Engineer: Let's start from an exposed aromatic side chain, a phenylalanine on the surface of our target, Immunity protein 53 from Flavobacteriales. The binder is a nanobody, and I want to know how it should meet that ring and the surface around it. Both chains are numbered sequentially, not by an antibody scheme.
Target sequence: MLKWFEEWFYNQCNEDWEHGYGIKIETIDNPGWEITIDLENTKINLEKIDWILIGDYENSWVGYKIEEKKFNGACSPKNLNILIQIFKEINDFGLVDVSKISSLLK
Starting nanobody: QVQLVESGGGLVQPGGSLRLSCAASGFTFSDYAMNWYRQVPGQGLEWVTSINKDGDTMYADSVKGRFTVSRDNPKSTVSLQMNSLKPEDTGVYYCMAYGVSEDGRRHWGQGTQVTVSS

The two are predicted to dock like this:
Amino acid sequence: MLKWFEEWFYNQCNEDWEHGYGIKIETIDNPGWEITIDLENTKINLEKIDWILIGDYENSWVGYKIEEKKFNGACSPKNLNILIQIFKEINDFGLVDVSKISSLLK
Amino acid sequence: QVQLVESGGGLVQPGGSLRLSCAASGFTFSDYAMNWYRQVPGQGLEWVTSINKDGDTMYADSVKGRFTVSRDNPKSTVSLQMNSLKPEDTGVYYCMAYGVSEDGRRHWGQGTQVTVSS
Repeated sequence: MLKWFEEWFYNQCNEDWEHGYGIKIETIDNPGWEITIDLENTKINLEKIDWILIGDYENSWVGYKIEEKKFNGACSPKNLNILIQIFKEINDFGLVDVSKISSLLK
Repeated sequence: QVQLVESGGGLVQPGGSLRLSCAASGFTFSDYAMNWYRQVPGQGLEWVTSINKDGDTMYADSVKGRFTVSRDNPKSTVSLQMNSLKPEDTGVYYCMAYGVSEDGRRHWGQGTQVTVSS
């Protein structure tokens, strides 16, 4: 999954996008991870998606939204790879298989 | 001019099989994710299955294990093999092309009717 994410970033690099936009990965106080990906001037052009939670905040979870040309995702500590999988499904299909993602939570 | 033309629909008994095909033109087929949706009478569109440009597939839970999506990039076609058909699979099946490389544009076919009935 990380190799795919690296390749996706590389493919956005056109001597312009990487200087004004990018990807941010941080730990959060939940605990967990947060990923923010700028979608402006990428090939991804989706309507707003309100926050979608998969799983249970008290145990194992991942969530995401799309708003104002940004992908925002967050997850519990062991699900960073699953959060990247969600982004890959959005990139590749324009939709997310929520049932499959739910079955993969650790 | 983008065109998607579905074919292969028909009347079949429960437990039977059908193979749908979608012929595509007017765009670089190999760069698109291809999708099947169905319209059940009196309901909205239901996503059925997708296949991305790399051949990875996704299926709705209601069709997993019974339906198989495939693509033939040289022929610009996507196919849906439907086995073990049930009355609830009845509907108009639409092919849809999703262009990740084309600013997320969606192109729809006109649909083909599938009827599963005794």

Analyst: One caution applies throughout: the binding outcomes come from scoring interfaces in predicted structures, so poses and outcomes alike are computed, not measured.

The phenylalanine is target Phe93. In the starting model, binder residues Ser50, Asn52, Met58 and Tyr98 all pack against it. Trp47 and Met58 reach target Leu95, and Met58 also touches target Asp97. Around this greasy center lie polar contacts: Asn52 hydrogen-bonds to target Asp92, Asp56 forms a salt bridge with target Lys88, and Asp61 hydrogen-bonds to target Ser99. In CDR3, the backbone of Asp103 hydrogen-bonds to target Asn45.

Engineer: Tyr98 is in CDR3. Does serine in place of Tyr98 make the binder–target association less stable?

Analyst: No, the association is predicted to become far more stable, so this mutant is the new baseline. Tyr98 packed on target Leu46, Phe93 and Gly94, while Ser98 only grazes Leu46. In exchange, Ala33 now packs on Phe93, Trp47 reaches Asp97, and the backbone of Ser101 takes over the hydrogen bond to Asn45. My inference is that losing the bulky ring lets the binder settle differently around Phe93.

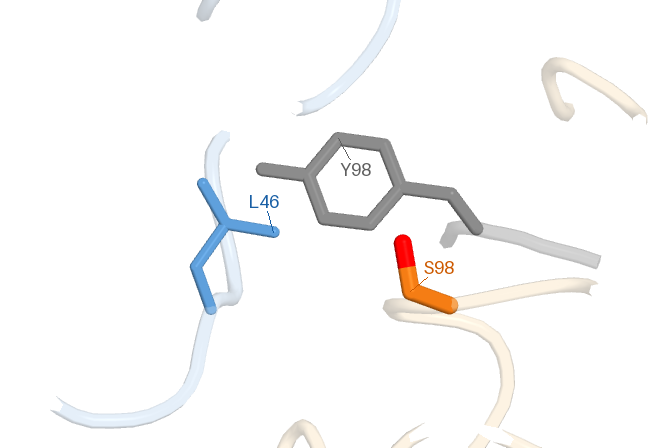
Serine in place of Tyr98, with the old side chain gray, the new one orange and target Leu46 blue; the old binder is laid onto the new pose. Here and below, any dashes link polar atoms that lie close in one sampled model; the description keeps to bonds found in a majority of the models.

Engineer: Next, Arg105, also in CDR3. Does lysine in place of Arg105 improve binding to the target?

Analyst: No, it makes predicted binding much worse, and the baseline stays. Arg105 packs on target Glu47; Lys105 holds no lasting contact. The Ser101 hydrogen bond to Asn45 goes too, although Val100 gains a backbone pairing with Asn45 and packs on Leu46 and Gly94. Lysine keeps the positive charge, so charge alone can't explain the drop.

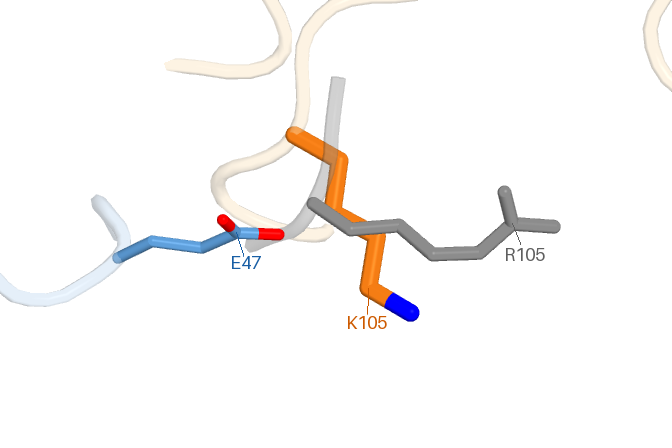
Lysine in place of Arg105, with target Glu47.

Engineer: Then reverse the charge. Is binding to the target diminished in the mutant with glutamate in place of Arg105?

Analyst: Yes, strongly diminished, by prediction, and the baseline is unchanged. Arg105 rests against target Glu47, but with glutamate there the model can't settle on a reliable placement for the binder. A likely reason, in this baseline at least, is that two negative side chains would face each other.

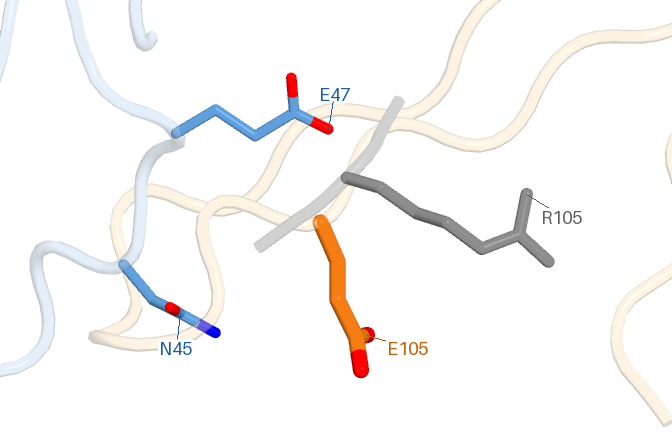
Glutamate in place of Arg105, the variant laid onto the earlier design's pose, with target Asn45 and Glu47.

Engineer: Two positions earlier, how does serine in place of Asp103 look for binding?

Analyst: Poor; binding is predicted to deteriorate sharply, and the baseline holds. Asp103 makes only light contact with target Asn45 and Glu47, yet the mutant has no dependable docked position. Such slight contacts don't explain so large a loss.

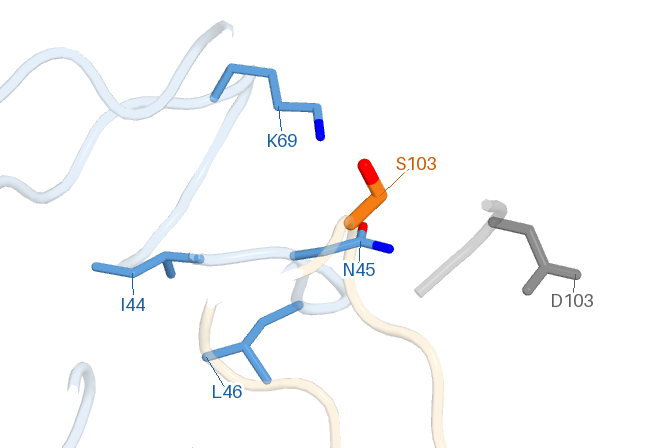
Serine in place of Asp103, the variant laid onto the earlier design's pose, with target Ile44, Asn45, Leu46 and Lys69.

Engineer: Now three edits together: isoleucine in place of Val100, serine in place of Asp103 and lysine in place of Arg105. Do they make the association less stable?

Analyst: Yes, much less stable in the predictions, so the baseline remains. Val100 has no lasting target contact to begin with, Asp103 has a light one, and Arg105 packs on Glu47. The triple mutant loses its trustworthy pose. Two of these edits also did badly alone, but this result can't apportion the blame.

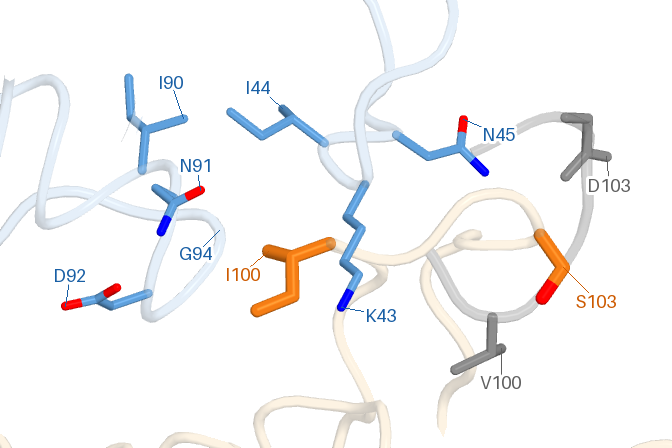
Isoleucine in place of Val100 and serine in place of Asp103, the variant laid onto the earlier design's pose, with target Lys43, Ile44, Asn45, Ile90, Asn91, Asp92 and Gly94.

Engineer: Keep the serine and lysine edits, but leave Val100 alone and put histidine in place of Tyr32, in CDR1. Does that trio, histidine at 32, serine at 103 and lysine at 105, improve binding?

Analyst: No, it's roughly neutral by prediction, and the baseline isn't replaced. Lys105 packs on target Glu47 as Arg105 did, Ser103 keeps the light touches on Asn45 and Glu47, and the backbone of Glu102 gains a hydrogen bond to Asn45. Residue 32 has no lasting target contact with either side chain. So serine at 103 and lysine at 105 can be tolerated in some company. Histidine at 32 may help, but it wasn't tested alone.

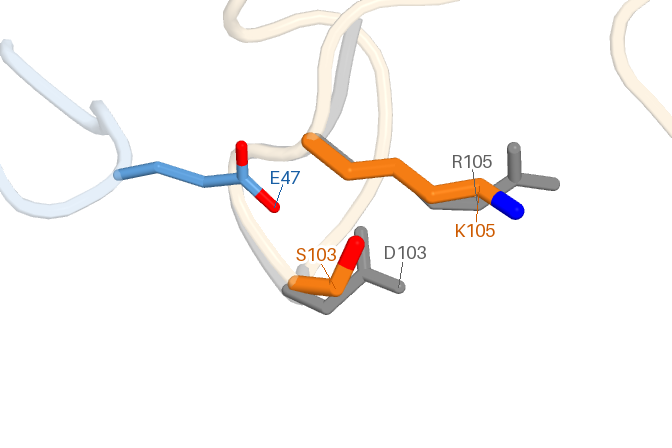
Serine in place of Asp103 and lysine in place of Arg105, with target Glu47.

Engineer: Moving to the neighboring arginine, is binding diminished in the mutant with leucine in place of Arg106?

Analyst: Yes, severely diminished in the predictions; the baseline stands. Arg106 only brushes target Glu47, but the leucine mutant has no well-defined pose. Leucine can't offer Glu47 a positive charge, which is a plausible reason.

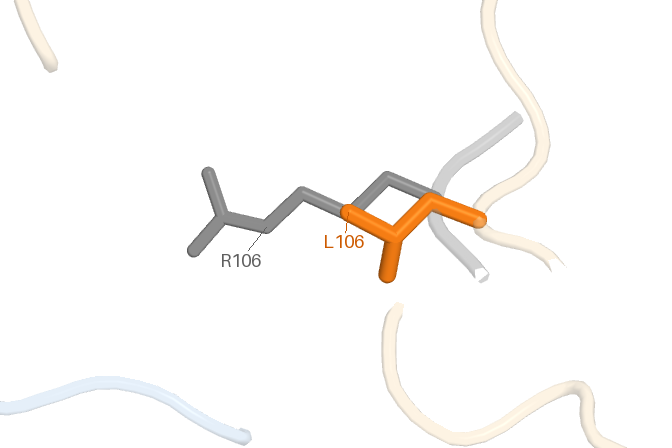
Leucine in place of Arg106; no target residue is close enough to be drawn.

Engineer: Over to CDR2. How does lysine in place of Ile51 look for binding?

Analyst: Poor; a large loss of binding is predicted, and the baseline is kept. Ile51 lightly touches target Phe93, and with lysine the model no longer docks the binder convincingly. I infer that a charged side chain suits this greasy spot badly.

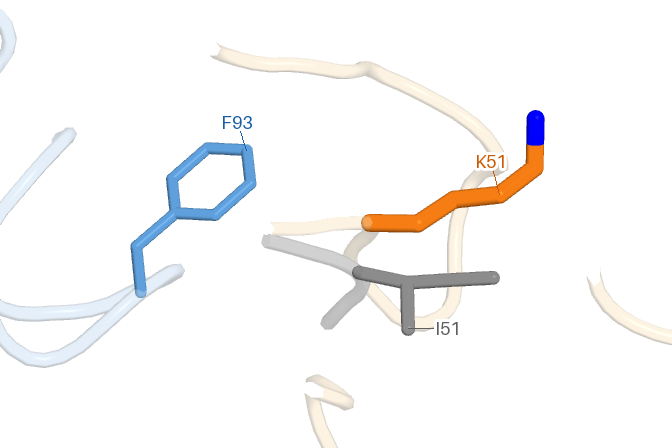
Lysine in place of Ile51, with target Phe93.

Engineer: Back to position 105. Does glycine in place of Arg105 make the association less stable?

Analyst: Yes, far less stable, as predicted, so the baseline carries on. Arg105 packs on target Glu47, whereas Gly105 makes no steady contact with the target. Glycine has no side chain to reach with, which probably contributes.

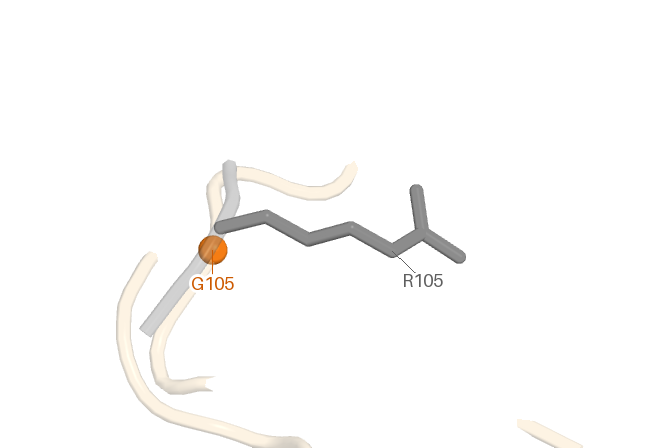
Glycine in place of Arg105, the old binder laid onto the new pose; no target residue is close enough to be drawn.

Engineer: Another trio: histidine in place of Tyr32, isoleucine in place of Val100 and lysine in place of Arg105. Does it improve binding to the target?

Analyst: Yes, predicted binding is clearly better, and this mutant becomes the baseline, with Ser98 retained. The contacts don't explain the gain. Residues 32 and 100 have no lasting target contact before or after, Lys105 touches Glu47 more lightly than Arg105 did, and the Ser101 hydrogen bond to Asn45 is lost. Lysine at 105 did badly alone, so the combination matters, but no single edit can take the credit.

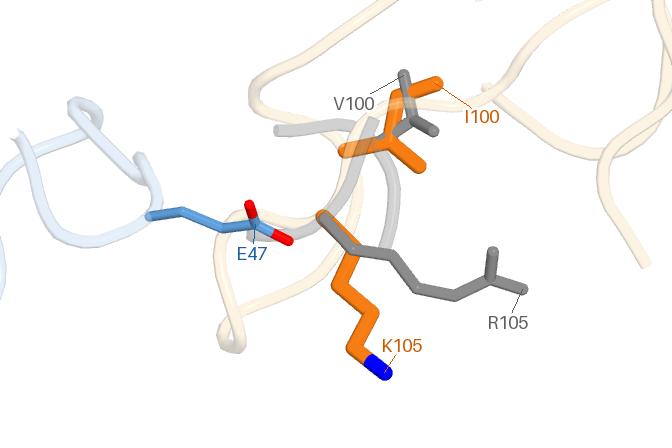
Lysine in place of Arg105 and isoleucine in place of Val100, with target Glu47.

Engineer: On this new baseline, is binding diminished in the mutant with aspartate in place of Asn52?

Analyst: Yes, greatly diminished by prediction, and the baseline is retained. Asn52 packs on target Phe93, right beside Asp92 in the target chain. The aspartate mutant has no pose worth relying on. Placing a negative charge near Asp92 is the likely problem.

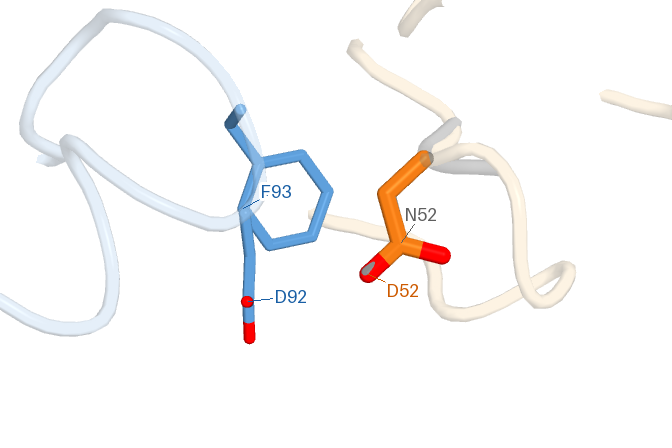
Aspartate in place of Asn52, the variant laid onto the earlier design's pose, with target Asp92 and Phe93.

Engineer: How do three edits at once look: histidine in place of Thr57, lysine in place of Gly104 and histidine in place of Arg106?

Analyst: Poor; the predictions show binding falling heavily, and the baseline stays put. Thr57 grazes target Phe93, Gly104 pairs backbone to backbone with Glu47, and Arg106 lightly touches Glu47, Gly94 and Leu95. The mutant gives no firm pose in which to follow those contacts. The three effects can't be separated.

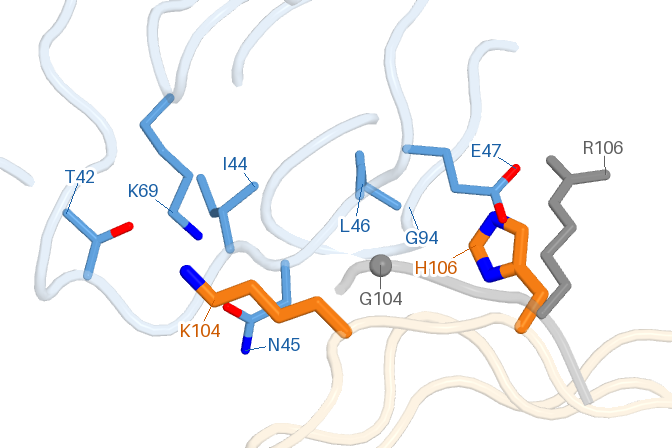
Lysine in place of Gly104 and histidine in place of Arg106, the variant laid onto the earlier design's pose, with target Thr42, Ile44, Asn45, Leu46, Glu47, Lys69 and Gly94.

Engineer: Residue 105 is now lysine. Does glutamate in place of Lys105 make the association less stable?

Analyst: No, predicted stability is about the same, so the baseline isn't displaced. Both side chains touch target Glu47 only lightly. With so little contact, the sign of the charge probably matters less here than it seemed to in the earlier baseline.

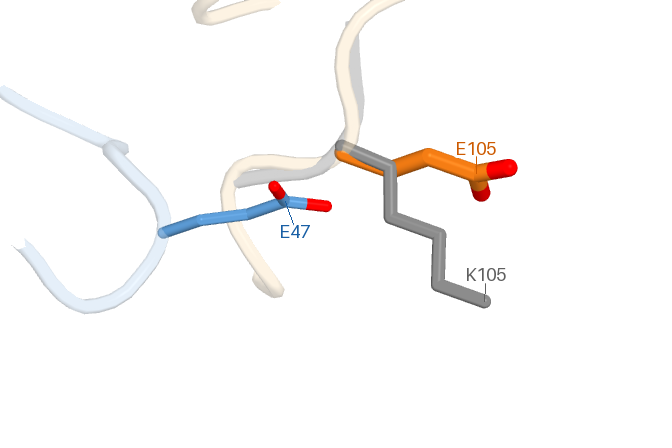
Glutamate in place of Lys105, with target Glu47.

Engineer: Does this trio improve binding: serine in place of Asp56, lysine in place of Gly99 and phenylalanine in place of Lys105?

Analyst: No, it makes predicted binding far worse, and the baseline survives. Asp56 now sits near target Asp92, so removing its negative charge might have looked helpful. Gly99 grazes Asn45 and Lys105 grazes Glu47. The mutant loses any credible pose, and the contacts don't reveal which edit is responsible.

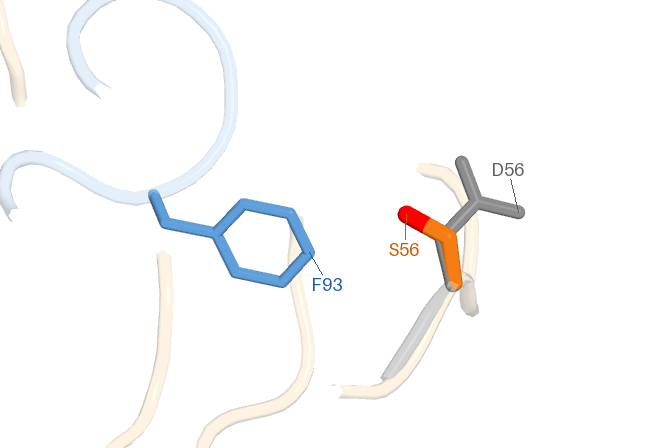
Serine in place of Asp56, the variant laid onto the earlier design's pose, with target Phe93.

Engineer: Is binding diminished when glutamine replaces Asn52, leucine replaces Tyr59 and asparagine replaces Asp103?

Analyst: Yes, markedly diminished, on the predictions, leaving the baseline as it was. Asn52 packs on target Phe93, while Tyr59 and Asp103 only skim Asp97 and Glu47. The model finds no secure placement for the mutant. Glutamine's extra length may fit poorly beside Phe93, but the other two edits could equally be at fault.

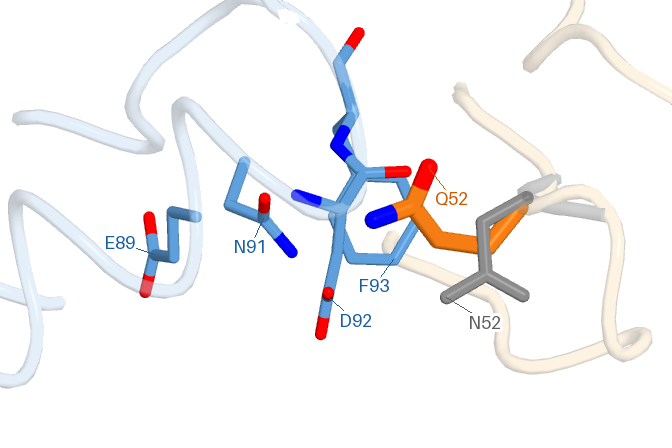
Glutamine in place of Asn52, the variant laid onto the earlier design's pose, with target Glu89, Asn91, Asp92 and Phe93.

Engineer: How does the mutant with serine in place of Asn52, arginine in place of Met58 and glutamate in place of Lys105 look for binding?

Analyst: Poor; a steep loss is predicted, and the baseline is still the one to keep. Yet new contacts do form. Ser52 packs on target Asp92 and Phe93, Arg58 makes a salt bridge with Glu89 and still packs on Phe93, and the backbone of Glu102 hydrogen-bonds to Lys69. Against that, Arg58 lies close to the like-charged Lys100 and gives up Met58's contact with Asp97. That trade may be costly, though the serine edit could share the blame. Glutamate at 105 was neutral alone.

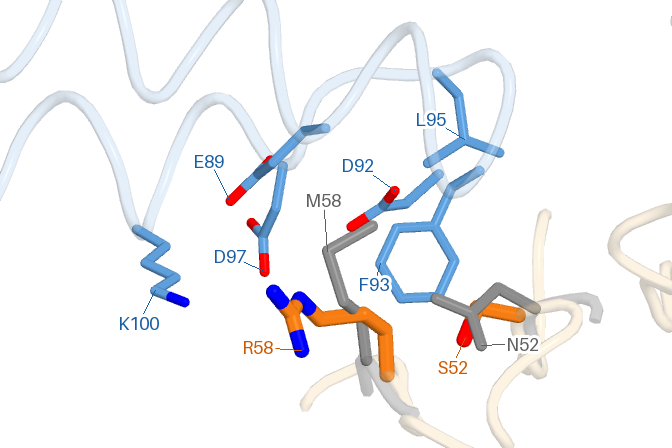
Arginine in place of Met58 and serine in place of Asn52, with target Glu89, Asp92, Phe93, Leu95, Asp97 and Lys100.

Engineer: So which design finishes on top, and how does it differ from the start?

Analyst: The best is the baseline just used, with Ser98, His32, Ile100 and Lys105. It is predicted to bind far better than the starting nanobody, with a confidently modelled interface.
Final design: QVQLVESGGGLVQPGGSLRLSCAASGFTFSDHAMNWYRQVPGQGLEWVTSINKDGDTMYADSVKGRFTVSRDNPKSTVSLQMNSLKPEDTGVYYCMASGISEDGKRHWGQGTQVTVSS

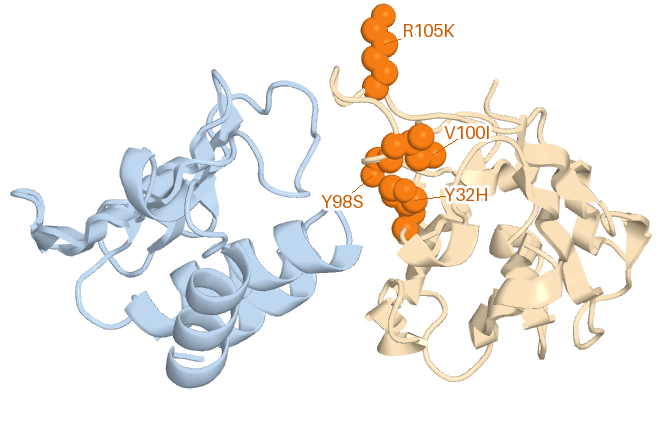
The whole final complex, target pale blue and binder pale orange, with the side chains that differ from the start as orange spheres.

Engineer: What does this target want from a binder?

Analyst: The predictions favor a compact, mostly uncharged surface around target Phe93. Ala33, Ser50, Asn52 and Met58 pack on it, and Trp47 covers Leu95 and Asp97. Small suits position 98, where serine far outscored tyrosine. Ile51 is best left greasy, since lysine there fared badly.

Keep Asn52: aspartate failed alone, and glutamine and serine failed only in combinations, so the case against those two is weaker. Met58 also looks worth keeping, though arginine was tried only alongside other edits.

At the edge, Asp61 hydrogen-bonds to Ser99 and Gly104 pairs with the backbone of Glu47. Arg106 seems to suit Glu47's negative charge: leucine failed alone, histidine only in company. Position 105 depends on its surroundings. Lysine failed alone but worked in the winning trio, and glutamate went from harmful to neutral. Asp103 is similar, with serine harmful alone but tolerated in one combination.

Avoid adding negative charge beside Asp92, positive charge against Phe93, or bulk at position 98. And test edits in combination, because their predicted effects here don't simply add up.